Student: How does a small helical binder cover a sheet where greasy side chains lie among polar and charged ones? The target is a 2OG-Fe dioxygenase family protein from Pectobacterium.

Target sequence: MHDFKNSPLYQYSDTIPMEVGIHFIRMKATFGSPSISVPNRLHKDGEPCTWIHLVNRDGVSGGENIITDNTQVNVLCNQIMFKPLDSIDIVDDLVWHQVKPIHVEEQGKVGYRDVILIDFTPMVAIPNSPE

Starting minibinder: MAERREDEEGFEREMAEIARLLLAGRISEEEFDRKVDEIIRRYKDVDILDPEVIAAVLRRLARLRRLYR

Predicted complex (target, then binder):
């Protein structure tokens, strides 16, 4: 939040109409059956900017957010969101990212990691004609 | 809950719509807050994640717009 002028919201919101997608994602795990984000590897989502907030984390371990530069070698972030409202920003052209699996450590229990994902997409059909 | 239901998709659509209106400057931050509360009340009988935290996230979005100005 303190880098607002470098935020995708700042870069797009004043000059280009933007579509905002809001997604509620639940990862569910049981003992011996970890939950994985798809894809379970470093990847790019194809959405120019994504803002992810933790909603709930219950009964699980893991779920590291791994962010690298475009070489995939230099790790920029290795962080577990633990508290509601913890968040990360992803500028898709600049990084690769993944979420590591979540695990349930107690037999007979179910665990959850819930996030809200906000993506921002310019409504411009041609890259050389921003509106 | 292992899969999303139709009511959860309706909630997402309504929240995304008012977020777009806020970011486009079509509604004020106060109107945004009122619409968020109305949407949460309308969907109170749906087992959605945690509506209080979701509302807080969307209010952060409103504050981001305010900090820009």
């Amino acid at each position: 939040m303190h880098d607002f002028k470098n935020s995708p919201l700042y870069q797009y919101s004043d000059t280009i109409p933007m579509e905002v997608g809001i997604h509620f994602i639940r990862m569910k795990a049981t003992f011996g059956s970890p939950s994985i984000s798809v894809p379970n590897r470093l990847h790019k989502d194809g959405e120019p900017c994504t803002w992810i907030h933790l909603v709930n984390r219950d009964g699980v371990s893991g779920g590291e957010n791994i962010i690298t530069d475009n070489t995939q070698v230099n790790v920029l972030c290795n962080q577990i969101m633990f508290k509601p409202l913890d968040s990360i920003d992803i500028v898709d052209d600049l990084v690769w990212h993944q979420v590591k699996p979540i695990h349930v450590e107690e037999q007979g229990k179910v665990g959850y990691r819930d996030v809200i994902l906000i993506d921002f997409t310019p409504m411009v059909a041609i890259p050389n004609s921003p509106e | 809950m292992a899969e999303r239901r139709e009511d959860e998709e309706g909630f997402e659509r309504e929240m995304a719509e008012i977020a777009r209106l806020l970011l486009a400057g079509r509604i004020s931050e106060e109107e945004f807050d009122r619409k968020v509360d109305e949407i949460i009340r309308r969907y109170k009988d749906v087992d959605i994640l945690d509506p209080e935290v979701i509302a807080a996230v969307l209010r952060r979005l409103a504050r981001l717009r305010r900090l820009y100005r």

Tutor: Burying nonpolar surface is generally favorable, but buried polar groups need partners. Here the binder's first and third helices, and the loop before the third, face the target's strands. All structures and binding outcomes we discuss are model predictions, not experimental findings. Each variant is compared with the incumbent, the best design so far.

Student: What about L49M+L67A? The binder's loop residue L49 touches target F24 and D114, while L67 has no lasting contact.

Tutor: It is far superior by the score and becomes the incumbent. M49 keeps those neighbors and adds target I25, R26, V55 and V115, while binder D47 gains a salt bridge to R26. A67 stays clear of the target. Methionine's flexible reach probably fills this patch better, though the edits aren't separated.

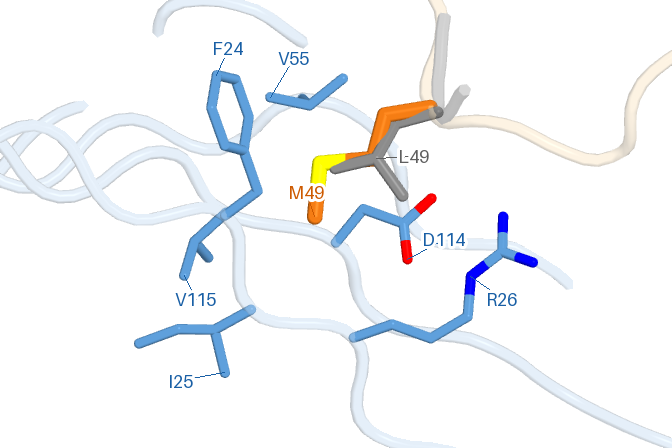
L49M beside target F24, I25, R26, V55, D114 and V115, with the old side chain gray, the new orange and target residues blue. Each close-up shows one of several predicted models, with close polar atoms joined by dashes; the text goes by what most predictions agree on, which may be fewer bonds.

Student: And V53W+V57N, in the third helix? V53 rests on target V55 and P84, and V57 on target H53 and I116.

Tutor: By the score, this is far inferior. The binder moves: W53 meets target H53, I116 and I118, N57 meets target W51, and the bridge to R26 breaks. Added bulk, added polarity or both may spoil the valines' fit.

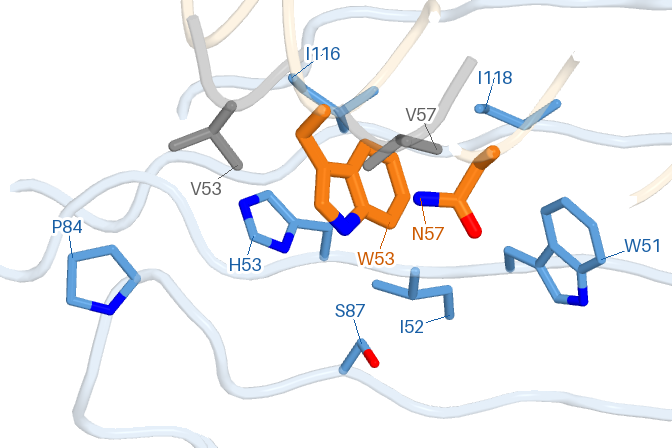
V53W+V57N near target W51, H53, I116 and I118.

Student: R42E+R65K? R42, in the second helix, doesn't engage the target, and R65, in the third, grazes target S13.

Tutor: The score is about level, so the incumbent stays. E42 remains away and K65 only brushes target Y10 and D14, so presumably little is at stake.

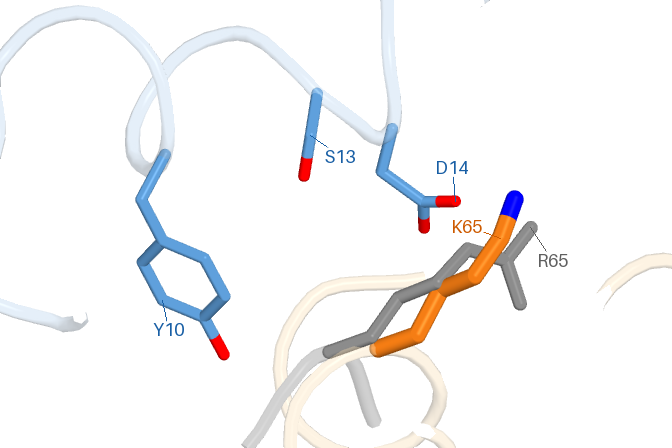
R65K with target Y10, S13 and D14.

Student: What of A19G+L61H? A19, in the first helix, skims target I22. L61, in the third, lies against target F4, W51, I118 and F120.

Tutor: This variant is superior by the score, and both edits carry forward. H61 retains target W51, I118 and F120 and hydrogen-bonds to Y10 and H53, while binder R60 gives up its bond to that histidine. G19 still skims I22. A ring that both packs and hydrogen-bonds plausibly suits this mixed pocket, though glycine may contribute.

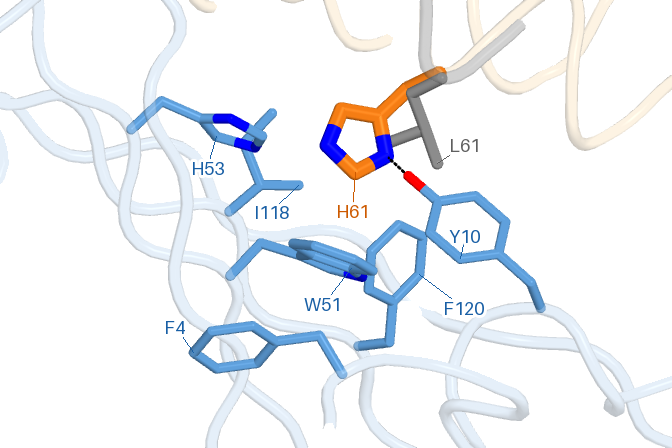
L61H among target F4, Y10, W51, H53, I118 and F120.

Student: E9R+I48V? E9, in the first helix, is off the interface, and the loop's I48 just reaches target R26.

Tutor: The score hardly moves, and neither edit is kept. R9 finds no partner and V48 remains marginal, which likely explains it.

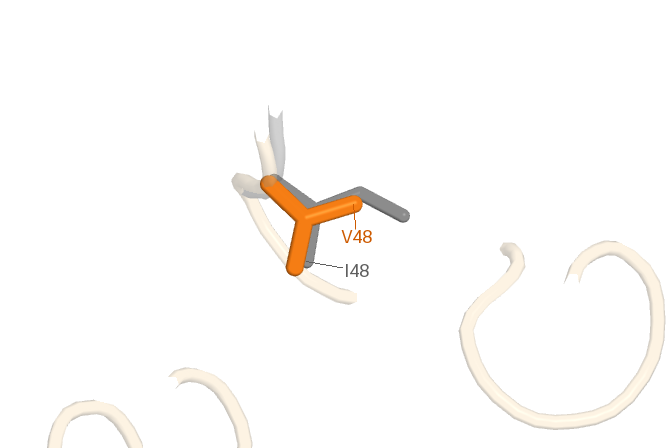
I48V, with no target residue near enough to draw.

Student: K44E+E52K reverses charges in the loop and third helix. Does it matter, when neither residue holds the target?

Tutor: It ties with the incumbent, which stays. The replacements don't engage the target either, so their charges seem unimportant here.

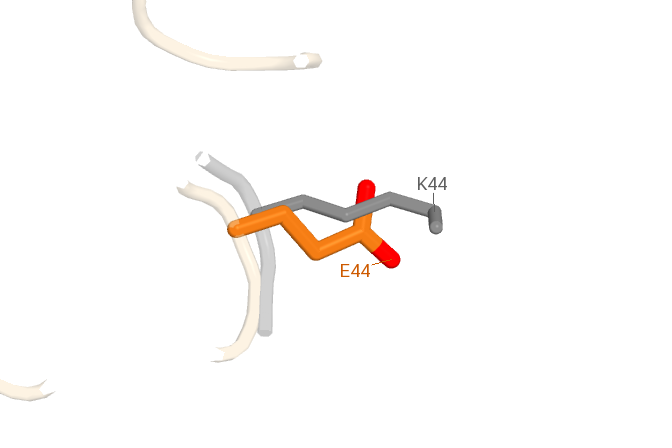
K44E, with no target residue in drawing range.

Student: A16G+I54W? A16, in the first helix, touches target I22, and I54, in the third, touches target F24 and V55.

Tutor: The result is far inferior by the score. W54 spreads onto target I22 and I116, but G16 nearly loses I22, and the binder's loop releases target I25 and R26. The large ring may pry the loop away, and glycine may weaken its helix.

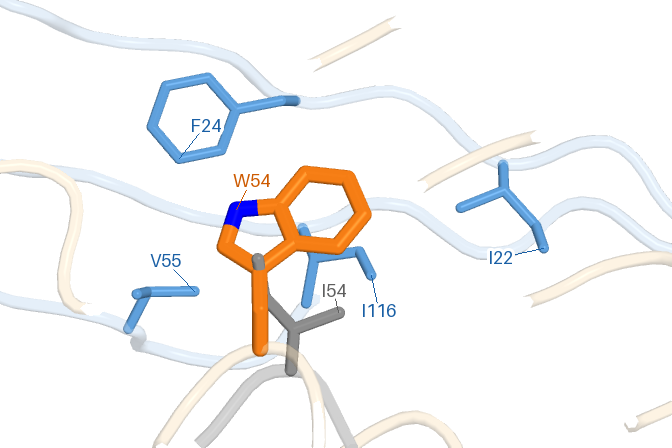
I54W against target I22, F24, V55 and I116.

Student: E30A+V57I? E30 sits in the second helix, away from the target, and V57 contacts target H53 and I116.

Tutor: They score about equally, so the incumbent remains. A30 stays uninvolved. I57 adds target L85 as binder V53 loses it, which looks like an even trade.

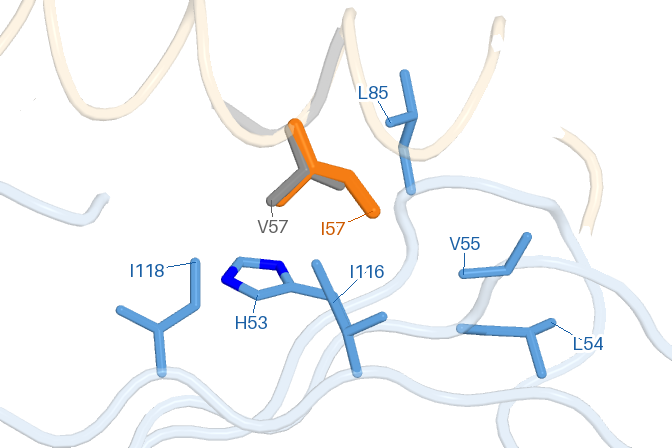
V57I near target H53, L85 and I116.

Student: M49N+V53F? M49 spans target F24, I25, R26, V55 and D114, and V53 meets target V55, P84 and L85.

Tutor: That pair is far inferior by the score. The prediction cannot place the binder reliably, so there are no new contacts to interpret. Lost nonpolar surface at 49 and crowding at 53 are both candidates.

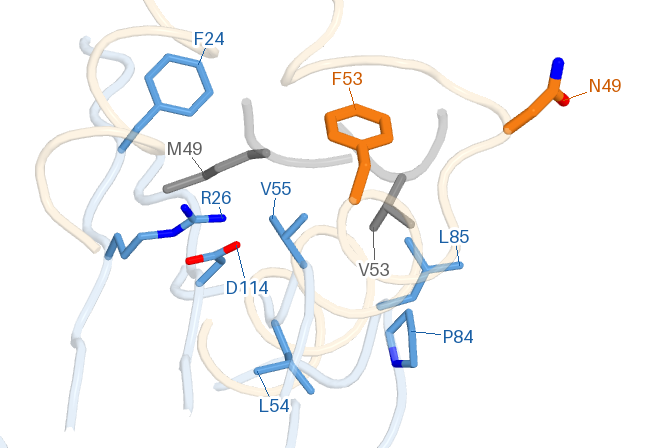
M49N+V53F laid onto the earlier design's pose, near target F24, R26, V55, P84 and L85.

Student: I48T+Y68R? I48 grazes target R26, and Y68, ending the third helix, leans on target Y10.

Tutor: There is no real difference in score, and the incumbent stands. T48 loses touch, while R68 hydrogen-bonds to target Y10's backbone and reaches D14. This edge apparently accepts either side chain.

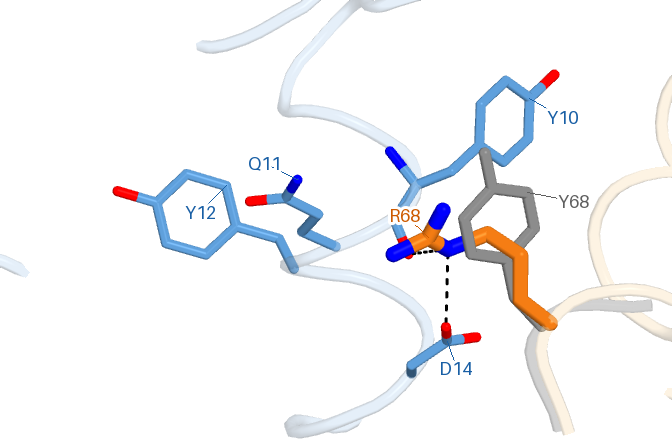
Y68R beside target Y10 and D14.

Student: How about M49R+V53F? Again M49 covers the patch around target F24, and V53 the one around target P84.

Tutor: Far inferior by the score, with no dependable placement. Arginine could clash in charge with target R26, but V53F is shared with the asparagine variant and might explain both results.

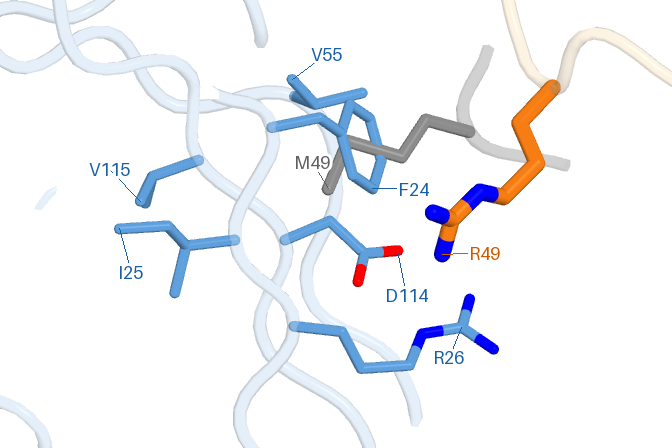
M49R with target F24, R26, V55 and D114.

Student: I54H+R65W? I54 sits on target F24 and V55, while R65 now has no persistent partner.

Tutor: The score marks it far inferior. W65 meets target F4, S13, M18, W51 and F120, but the binder repositions. H54 exchanges target V55 for I116, and binder M49 leaves target F24 and I25. The new contacts apparently don't make up for the disturbed loop.

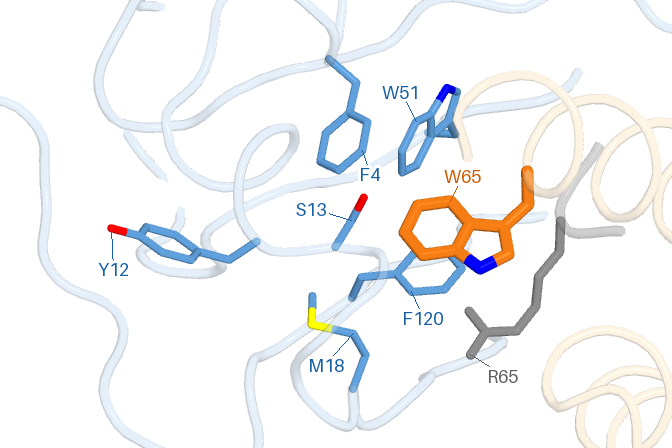
R65W among target F4, S13, M18, W51 and F120.

Student: R20Q+I54K? R20, in the first helix, lightly brushes target V20 and I22, and I54 contacts target F24 and V55.

Tutor: This one is far inferior by the score, and its docking is uncertain. I suspect the cost of putting lysine's charge against nonpolar residues, although R20Q can't be excluded.

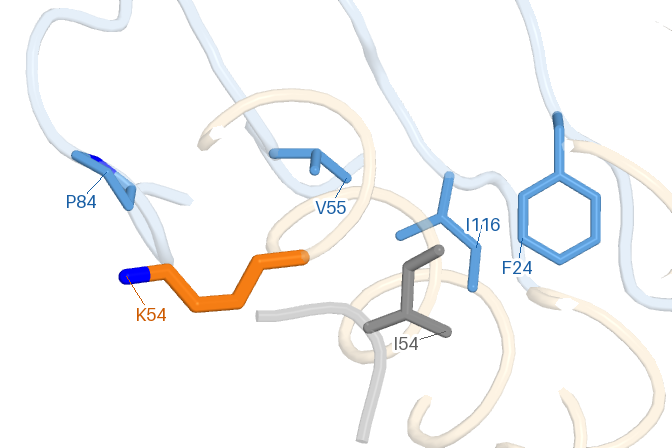
I54K laid onto the earlier design's pose, near target F24, V55 and I116.

Student: D47E+R65G? The loop's D47 forms the salt bridge with target R26, and R65 is unpaired.

Tutor: The score is essentially unchanged, so neither is adopted. E47 keeps the bridge and hydrogen-bonds to target Y112, G65 contacts nothing, and binder H61 loses its bond to target Y10. Gains and losses may cancel.

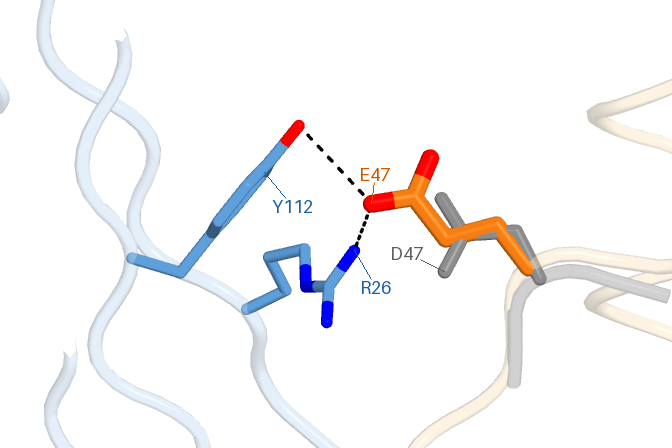
D47E with target R26 and Y112.

Student: G19Y+R65T? G19 lies just within reach of target I22, and R65 remains free.

Tutor: By the score it is far inferior. Y19 contacts target V20 and I22, T65 contacts target F4, and binder H61's bond to target Y10 disappears. The previous variant lost that bond without penalty, so the contacts don't explain this drop.

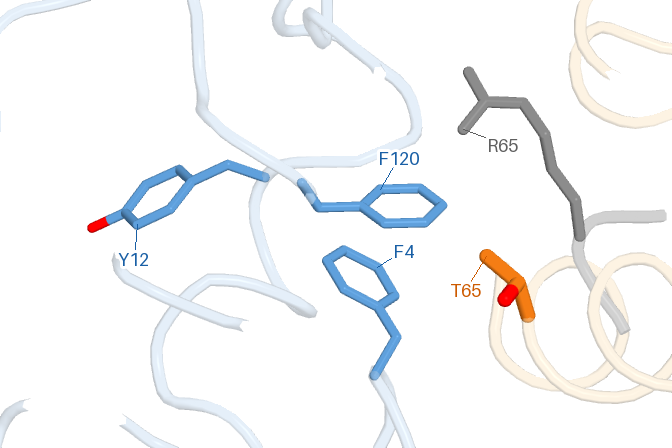
R65T near target F4, Y12 and F120.

Student: M49K+H61L? M49 covers its patch by target F24, and H61 hydrogen-bonds to target Y10 and H53 amid W51, I118 and F120.

Tutor: The variant is inferior by the score. K49 makes only glancing contacts and the bridge to target R26 goes. L61 keeps target W51, I118 and F120 but cannot hydrogen-bond through its side chain. Either loss could be responsible.

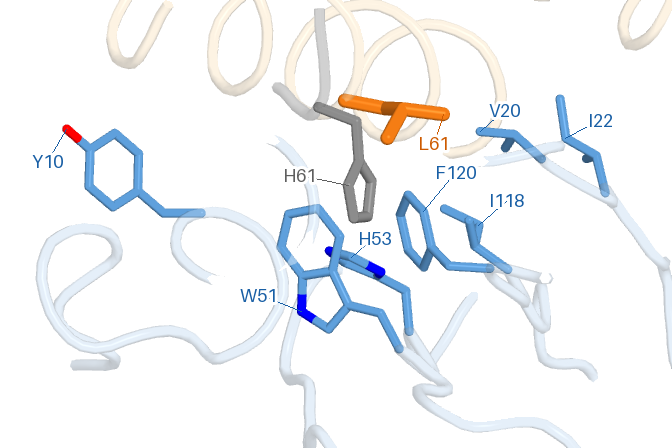
H61L among target Y10, W51, H53, I118 and F120.

Student: M49E+R65Q? M49's neighbors include both target R26 and D114, whereas R65 has none.

Tutor: It comes out inferior by the score. E49 takes over the bridge to target R26 from binder D47 and hydrogen-bonds to target N56, but sits near the target's acidic D58 and D114. Q65 touches target F120. Repulsion and lost nonpolar packing probably outweigh the new bonds.

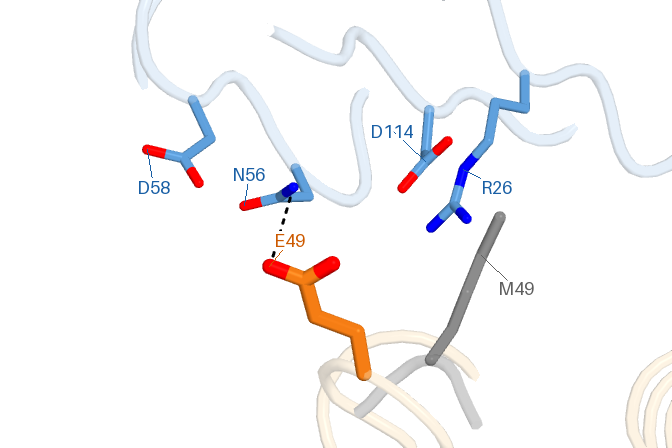
M49E near target R26, N56, D58 and D114, with the old binder laid onto the new pose.

Student: M49F+I54V? Both old residues touch target F24 and V55, and M49 also reaches I25, R26 and D114.

Tutor: It roughly matches the incumbent's score and doesn't replace it. F49 preserves methionine's contacts and adds target V115, while V54 preserves isoleucine's. Both positions seem to tolerate these nonpolar substitutes.

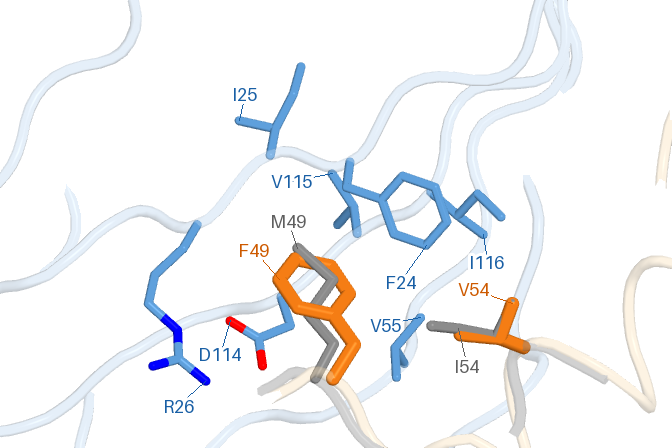
M49F+I54V against target F24, I25, R26, V55, D114 and V115.

Student: Which design is best overall?

Tutor: The one carrying A19G+L49M+L61H+L67A. It is far superior to the start by the score, with a confidently predicted interface, although actual binding is unknown.

Final sequence: MAERREDEEGFEREMAEIGRLLLAGRISEEEFDRKVDEIIRRYKDVDIMDPEVIAAVLRRHARLRRAYR

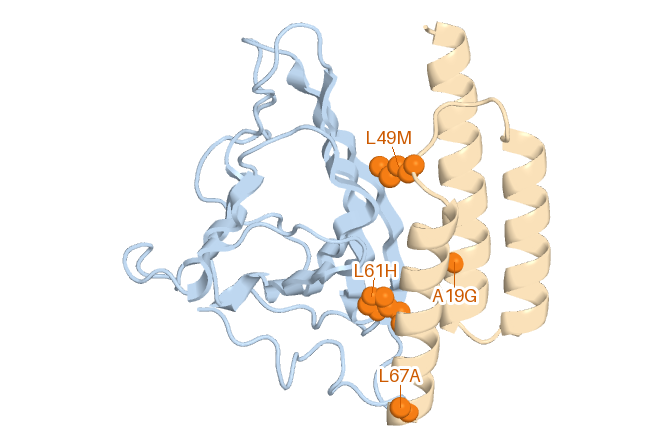
The final complex, with the target pale blue, the binder pale orange and side chains differing from the start as orange spheres.

Student: So what does this target want from a binder?

Tutor: The predictions favor methionine or phenylalanine at binder position 49, over target F24 and V55, with an acid at 47 facing target R26. They favor compact, branched nonpolar residues along the third helix: valine at 53, and valine or isoleucine at 54 and 57. At 61 they favor histidine, which packs near target W51 and hydrogen-bonds to Y10 and H53. Binder E12, A16 and L23 cover the target's strand from V20 to F24, while positions 9, 30, 42, 44, 48, 52 and 68 tolerate the substitutions tried.

Since edits came in pairs, individual effects remain inferences. Still, the predictions argue against polar or charged residues at 49 and 54, aromatic rings at 53 and 54, and extra contacts gained at the cost of the loop's hold on the target.